Side chains at the interface of a VF530 minibinder

A tryptophan sits on a helix of our target, the DNA-binding protein VF530 from Pseudoalteromonas, offering its broad ring to a binder. The site also includes acidic side chains and nonpolar patches of valine, leucine and proline.

The target sequence is: MNNKELYASNPLTGVKLEQVVIELVDQYGWEILHAYLQLNCLKTNPSIESTVKFLKKTVWAQEKVENFYLYRLKNLPKPDDVQYELPPRDRIIPEGQVPGTPCELSFTDAKRIQAKKAAKDRARTRKQRSTPQNPWGN

Our starting minibinder has 63 residues and meets the site with two helices: SLSGLSKEEQQKTLRARRRYLVDLLKKYQFKEGGEYERRKKAIIRAIRAIRIQIRNLEDRYFQ

Backbone model:
């Protein structure tokens, strides 16, 4: 046996982006996915094709969806600090970590999480605006 | 820097820079020792900076 057998396969390996979206929609539906991911392509006339097209153009959004696939749908444990910095498809899954039952998700939890994020973002923006850049004039 | 490039060209450039650093981190990810840890930390800081730049660029596109 070689050392490669000591690491679990990454569930994204060999899975096209289209299939990732299909599996997420099958499990959670468009409305729950939009509530958690907050991507407009999941809200307005969503389709597999339109979503994949948008994700291929937008690295941040694609990786947000792929993170959701790994840690919500496949219910893998949170990655360590080094693996976190790698794109989701480049990560090494530690030995003993295998996909679990998909996380149960709800609209109520999604709304609460997004409300906390919005409040944090507004607080950061307000703090940034209320800190004088030149308190002595110019 | 990236000024003077289209947003698509800026994105392509940032993606390429990030890919290079990611591949470098993958080469070092299992190496241990003080020198390798310092290199990994420096690479991670650079990746974080680029990820922020990519996010900022893409937020301007209005997802």
């Amino acid at each position: 046996m070689n050392n490669k057998e000591l690491y679990a396969s990454n569930p994204l390996t060999g899975v096209k982006l289209e299939q990732v979206v299909i599996e997420l929609v099958d499990q959670y539906g468009w409305e729950i996915l939009h509530a958690y991911l907050q991507l407009n392509c999941l809200k307005t006339n969503p389709s597999i094709e339109s979503t994949v097209k948008f994700l291929k153009k937008t690295v941040w959004a694609q990786e947000k969806v792929e993170n959701f696939y790994l840690y919500r749908l496949k219910n893998l444990p949170k990655p360590d600090d080094v693996q976190y910095e790698l794109p989701p498809r480049d990560r090494i899954i530690p030995e003993g970590q295998v996909p679990g039952t998909p996380c149960e998700l709800s609209f109520t939890d999604a709304k609460r999480i997004q409300a906390k994020k919005a409040a944090k973002d507004r607080a950061r923006t307000r703090k940034q605006r209320s800190t004088p850049q030149n308190p002595w004039g110019n | 820097s990236l000024s003077g490039l289209s947003k698509e060209e800026q994105q392509k450039t940032l993606r390429a820079r990030r890919r290079y650093l990611v591949d470098l981190l993958k080469k070092y990810q299992f190496k241990e020792g003080g020198e390798y840890e310092r290199r990994k930390k420096a690479i991670i800081r650079a990746i974080r900076a680029i990820r922020i730049q990519i996010r900022n660029l893409e937020d301007r596109y209005f997802q």

All structures and binding outcomes here are computed predictions, and none is a laboratory measurement. Each candidate carries substitutions in the binder and is compared with the reference, the best design up to that point.

1. What happens when Q11E and K26R enter the first helix together? Computed binding goes down sharply. Binder Gln11 hydrogen-bonds to the backbone of target Lys57, which Glu11 only grazes. Arg26 keeps the salt bridge to target Asp90 but trades the target's Leu86 for Tyr7. Glutamate lacks glutamine's hydrogen-bond donor, which may matter, though we cannot separate the two substitutions.

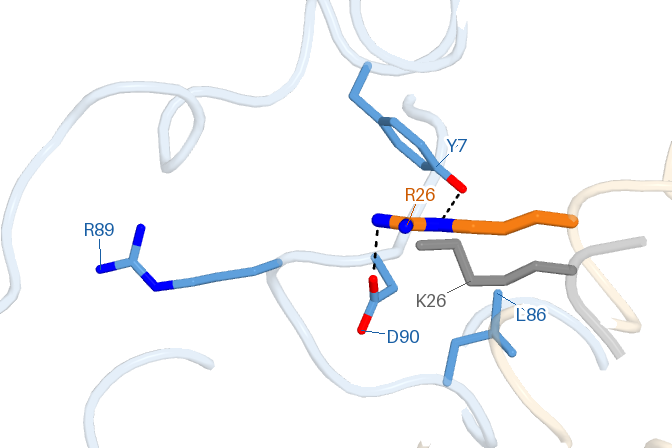
K26R near target Tyr7, Leu86 and Asp90, with the old side chain gray, the new one orange and target residues blue. The close-ups each come from a single predicted structure, whose polar contacts are dashed; a bond that most other predictions lack is treated as absent in the text.

2. How does the binder fare with R18N and R51F, one in each helix? Predicted binding is far weaker. The arginines form salt bridges with target Glu63 and Glu85, respectively, and neither replacement carries a charge. Losing those pairings is a plausible cause, but the candidate cannot be placed reliably on the target, so its contacts are unknown.

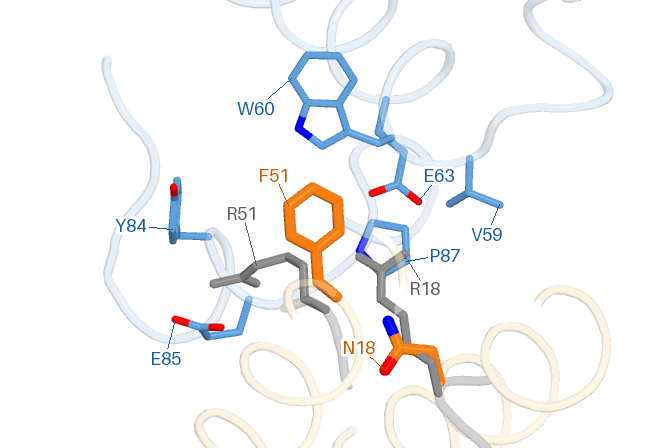
R18N and R51F laid onto the earlier pose, near target Glu63 and Glu85.

3. What does Q63Y do at the binder's tail? Predicted affinity decreases. The glutamine has no lasting partner, and the tyrosine merely brushes target Gln38, Leu39 and Trp60. Meanwhile, binder Glu58 stops packing against target Val59, so the ring may disturb a nearby contact while offering little of its own.

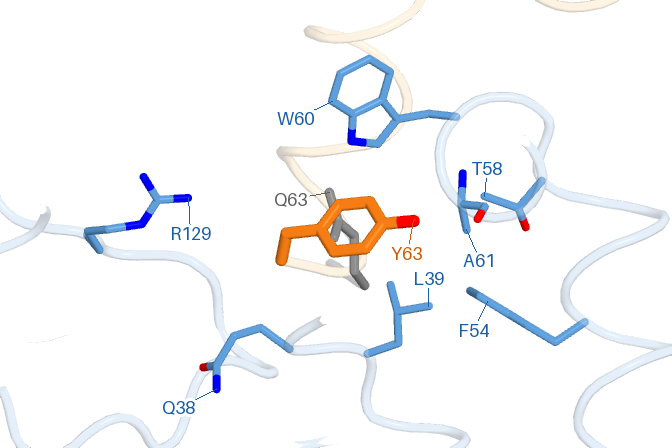
Q63Y with target Gln38, Leu39, Phe54 and Trp60.

4. Can leucine stand in for arginine in the second helix, as R55L? The substitution is predicted to weaken binding. Both side chains lie against target Trp60, so contact alone does not explain the difference. Arginine can also attract an aromatic face through its positive charge, and that may be what leucine lacks.

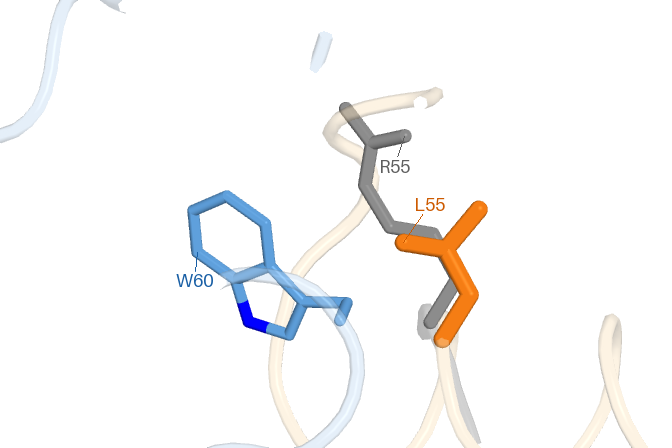
R55L beside target Trp60.

5. What about a shorter amide at the tail, Q63N? Computed binding is essentially unchanged, and the reference stays. Neither glutamine nor asparagine holds steadily to the target, so removing one methylene group presumably leaves the interface much as it is.

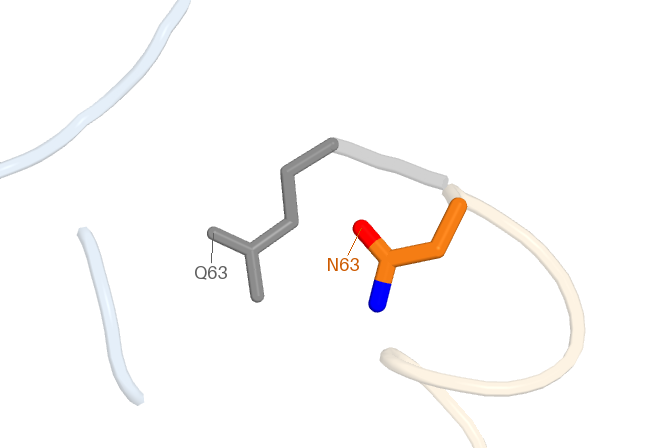
Q63N, with no target residue near enough to draw.

6. How much does one extra carbon matter in V22L, on the first helix? Predicted affinity decreases steeply. Binder Val22 nestles against target Pro87 and Asp90, whereas leucine meets target Leu86 and the binder shifts. Binder Gln11, Arg15 and Arg19 lose their respective contacts with target Lys57, Val59 and Asp90. The space seems to suit a compact side chain, with a longer one displacing the helix.

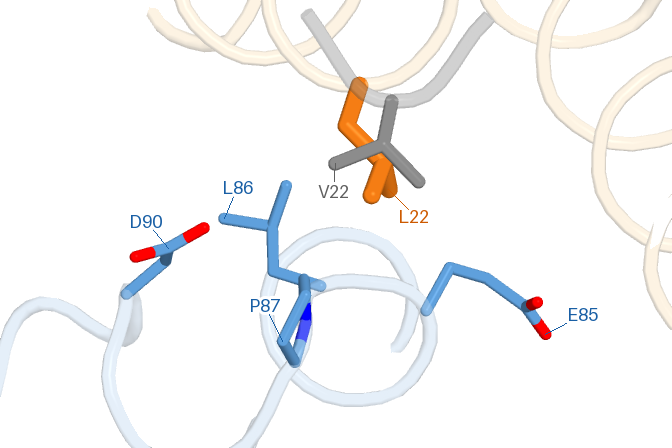
V22L among target Glu85, Leu86, Pro87 and Asp90.

7. Does adding a charge to the second helix with I44R make a difference? Predicted binding holds about level, so Ile44 stays. The isoleucine rests on target Glu85, and arginine also reaches target Asp81 and Val82, though it forms no salt bridge. Touching more of the target need not bring a net gain.

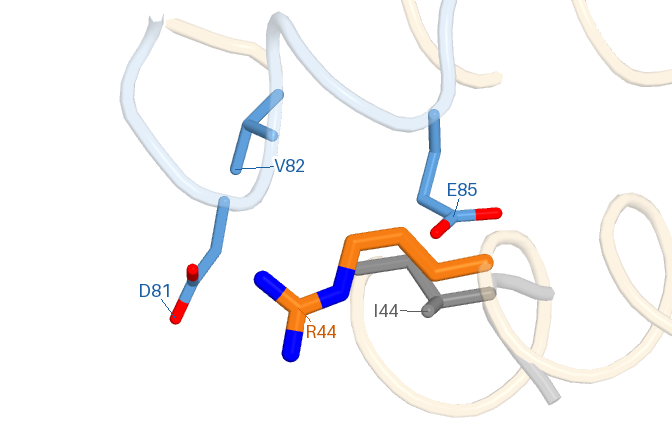
I44R with target Asp81, Val82 and Glu85.

8. What follows from R18Q alone? Computed binding goes down. The salt bridge to target Glu63 disappears, and the shorter, neutral glutamine finds no stable partner. The binder also moves, losing the bonds from its Gln11 to target Lys57 and its Arg19 to target Asp90. Reaching Glu63 may help seat the whole first helix.

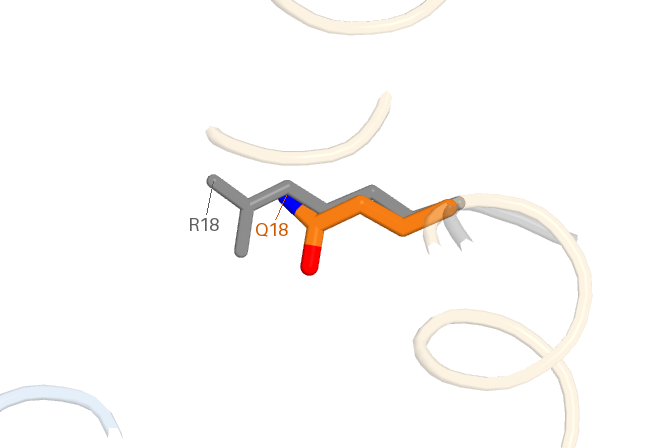
R18Q, with no target residue within drawing distance.

9. And F30I, in the loop between the binder's helices? Predicted affinity increases, and this candidate becomes the reference. Phe30 lies against target Tyr7 and Ile92, while the smaller isoleucine meets target Leu6. One nonpolar contact replaces others, and the contacts do not reveal why the exchange is favored.

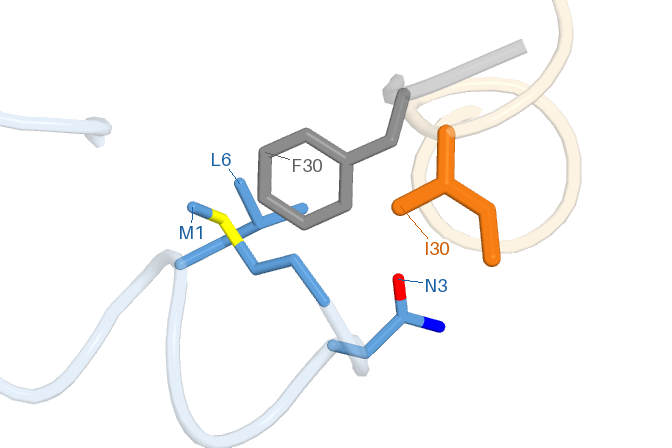
F30I near target Met1, Asn3 and Leu6.

10. What if neighboring arginines change together, through R18E and R19A? The pair is predicted to weaken binding greatly. In the reference they form salt bridges with target Glu63 and Asp90. No dependable arrangement emerges for the candidate, but we can infer a cost from bringing an acid toward Glu63 while removing a partner of Asp90.

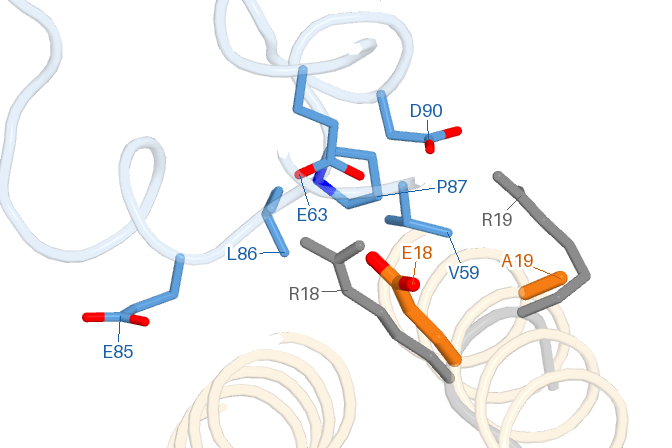
R18E and R19A laid onto the earlier pose, near target Glu63, Pro87 and Asp90.

11. How does R55L behave now that the binder carries Ile30? Predicted binding is again weaker. Leucine still touches target Trp60, but binder Gln11 loses its hydrogen bond to target Lys57, and binder Glu58 its packing against target Val59. The same result in two backgrounds suggests that this position needs more than a nonpolar surface.

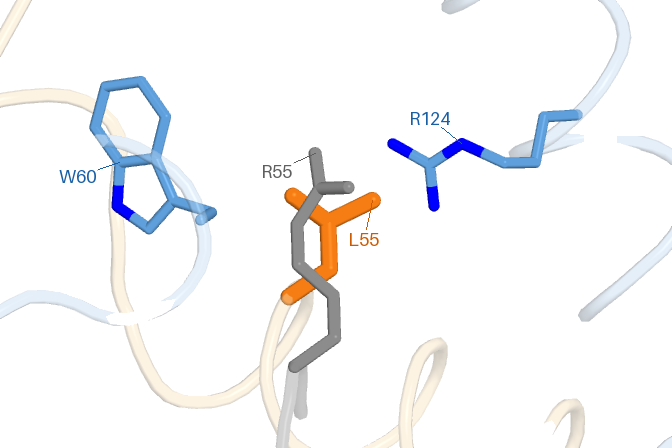
R55L with target Trp60 and Arg124.

12. What comes of R15L in the first helix, combined with the reversal I30F? Computed binding goes up, and both substitutions enter the reference. Leu15 rests on target Val59, as the arginine does, while Phe30 leaves the target's Leu6 for Ile92. The binder shifts, and its Leu25, Lys26 and Gln29 engage target Val82, Leu86 and Gln83. Because this candidate differs from the starting design only by R15L, that substitution accounts for the gain over the start, probably because leucine suits a nonpolar valine better than a charged side chain does.

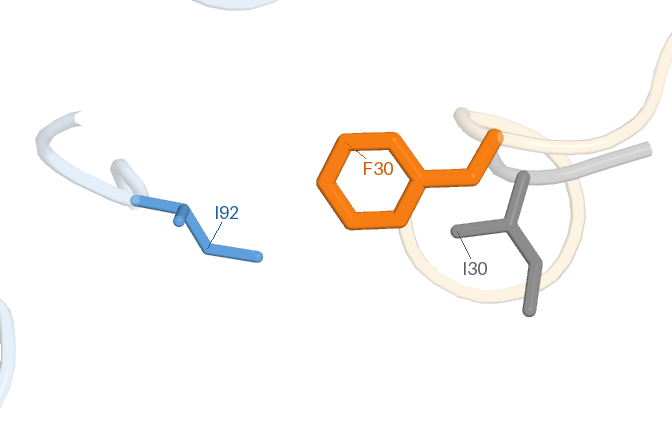
I30F beside target Ile92.

13. What does an aromatic ring do late in the second helix, with E58Y? Predicted affinity decreases markedly. Binder Glu58 hydrogen-bonds to the backbone of target Val59 and Trp60. Tyrosine still touches target Thr58 and Trp60, but those bonds vanish and the binder moves. A carboxylate is a good acceptor for backbone amides, and added bulk apparently cannot replace it.

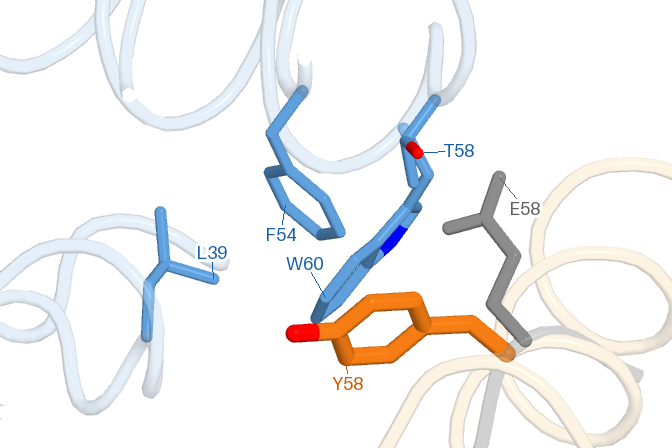
E58Y among target Leu39, Phe54, Thr58 and Trp60.

14. Where do V22K in the first helix and F62M in the tail take us? Predicted binding is much weaker. Lys22 gives up valine's fit against target Pro87 and Asp90 for a hydrogen bond to the backbone of target Glu85, and the displaced helix loses contacts with target Lys57, Val59 and Glu63. Met62 loses only the faint contacts of Phe62. The resemblance to V22L points toward position 22, without isolating it.

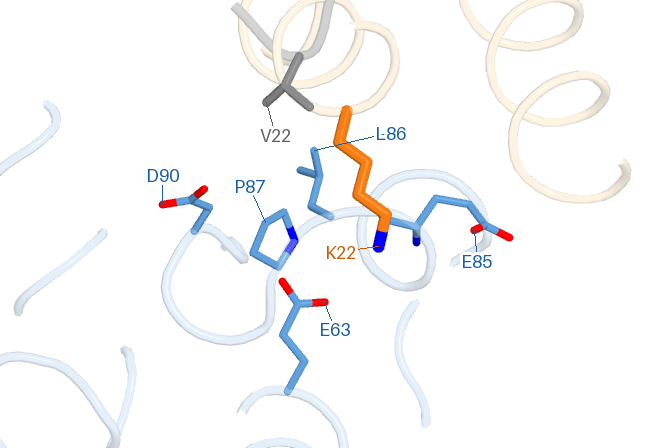
V22K with target Glu85, Pro87 and Asp90.

15. Is histidine interchangeable with leucine in L15H? Computed binding goes down a long way. His15 still meets target Val59, but binder Glu58 no longer packs there, and binder Gln11 loses its bond to target Lys57. A rigid, polar ring seems a poorer match for this patch than an aliphatic chain.

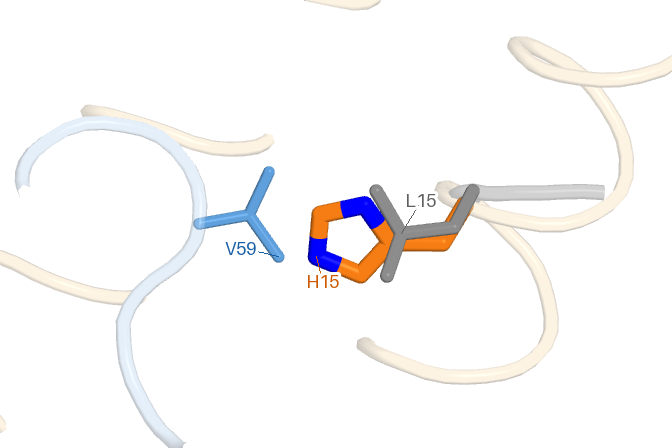
L15H beside target Val59.

16. What happens when both charges are preserved in R55K and E58D? Together they are predicted to weaken binding severely. Lys55 loses hold of target Trp60, and Asp58 touches that residue without making glutamate's backbone hydrogen bonds. The binder shifts, giving up first-helix contacts with target Val82, Gln83 and Leu86. Reach probably matters as well as charge, although either substitution could contribute.

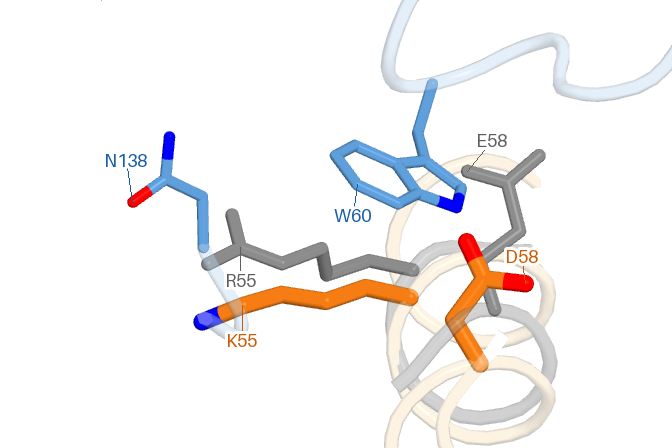
R55K and E58D with target Trp60 and Asn138.

17. How does the first helix respond to R18Y? Predicted binding is stronger, and the candidate becomes the reference. Tyrosine replaces the salt bridge to target Glu63 with a hydrogen bond and lies against both Glu63 and target Pro87. Binder Arg51 also gains contact with target Pro135 and Trp136, and binder Ile52 with Pro135. Set beside R18Q, this suggests that reaching Glu63 matters more than carrying a positive charge.

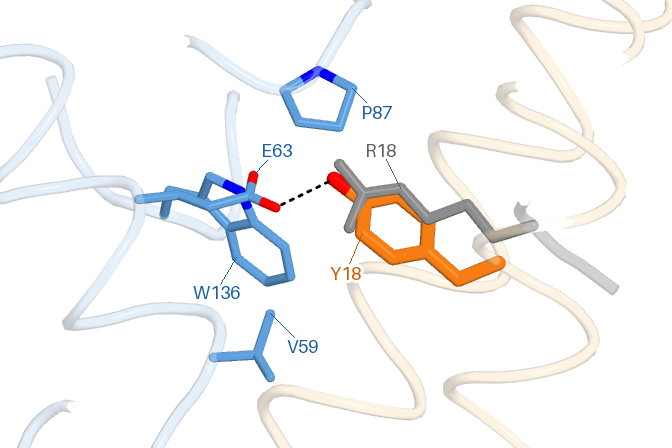
R18Y among target Val59, Glu63, Pro87 and Trp136.

18. What about larger side chains on the second helix, I47R and I54Y? Predicted affinity decreases sharply. Ile47 hardly reaches target Glu85, whereas arginine adds a salt bridge and a backbone hydrogen bond there. Binder position 54 switches from the target's Trp136 to Trp60. The binder shifts, however, and its Gln11 and Arg19 lose their bonds to target Lys57 and Asp90. The local gains appear to come at the expense of the overall fit.

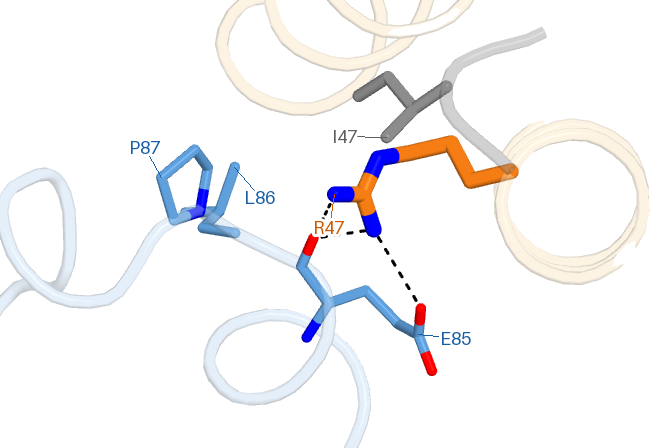
I47R with target Glu85, Leu86 and Pro87.

19. What does R55K do when paired with D59N in the same helix? Computed binding scarcely moves, and the reference stands. Lysine keeps contact with target Trp60 but lacks arginine's contacts with target Trp136 and the Pro135 backbone. Asn59 hydrogen-bonds to Trp60, which the aspartate only skims. The gain may offset the loss, though neither substitution is tested alone.

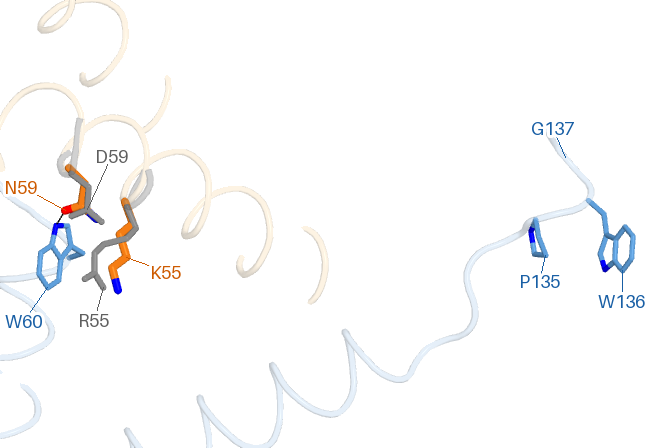
R55K and D59N with target Trp60, Pro135 and Trp136.

The best design overall is candidate 17, which differs from the start by R15L and R18Y and has far stronger predicted binding. Its sequence is: SLSGLSKEEQQKTLLARYRYLVDLLKKYQFKEGGEYERRKKAIIRAIRAIRIQIRNLEDRYFQ

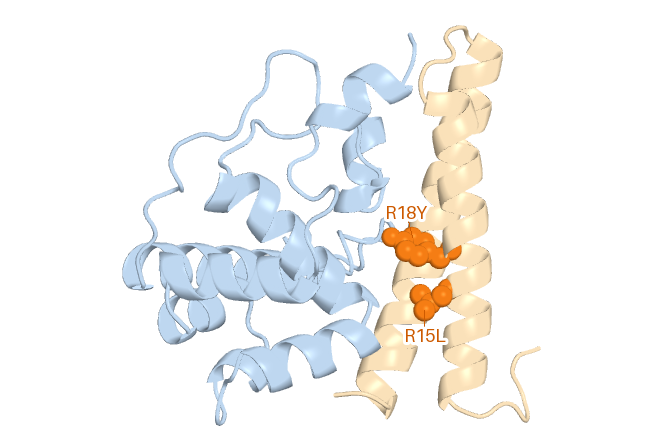
The final complex, with the target pale blue, the binder pale orange and side chains that differ from the start as orange spheres.

What, then, does this target want from a binder? On the first helix, the predictions favor aliphatic Leu15 against target Val59, compact Val22 against target Pro87, and Tyr18, which reaches target Glu63 while adding a ring for packing. Around them, binder Gln11 bonds to the backbone of target Lys57, and binder Arg19 and Lys26 pair with target Asp90. In the binder's loop, position 30 accommodates either phenylalanine or isoleucine, with isoleucine ahead in the one direct comparison.

On the second helix, the favored design pairs Arg48 and Arg51 with target Glu85, lays a long, positive side chain at position 55 against target Trp60, and uses Glu58 to hold the backbone of target Val59 and Trp60. The predictions disfavor longer side chains at binder position 22, short polar or acidic ones at 18, histidine at 15, leucine at 55, tyrosine at 63 and the replacements tried for Glu58. They also argue for judging every new contact by what happens to the rest of the interface.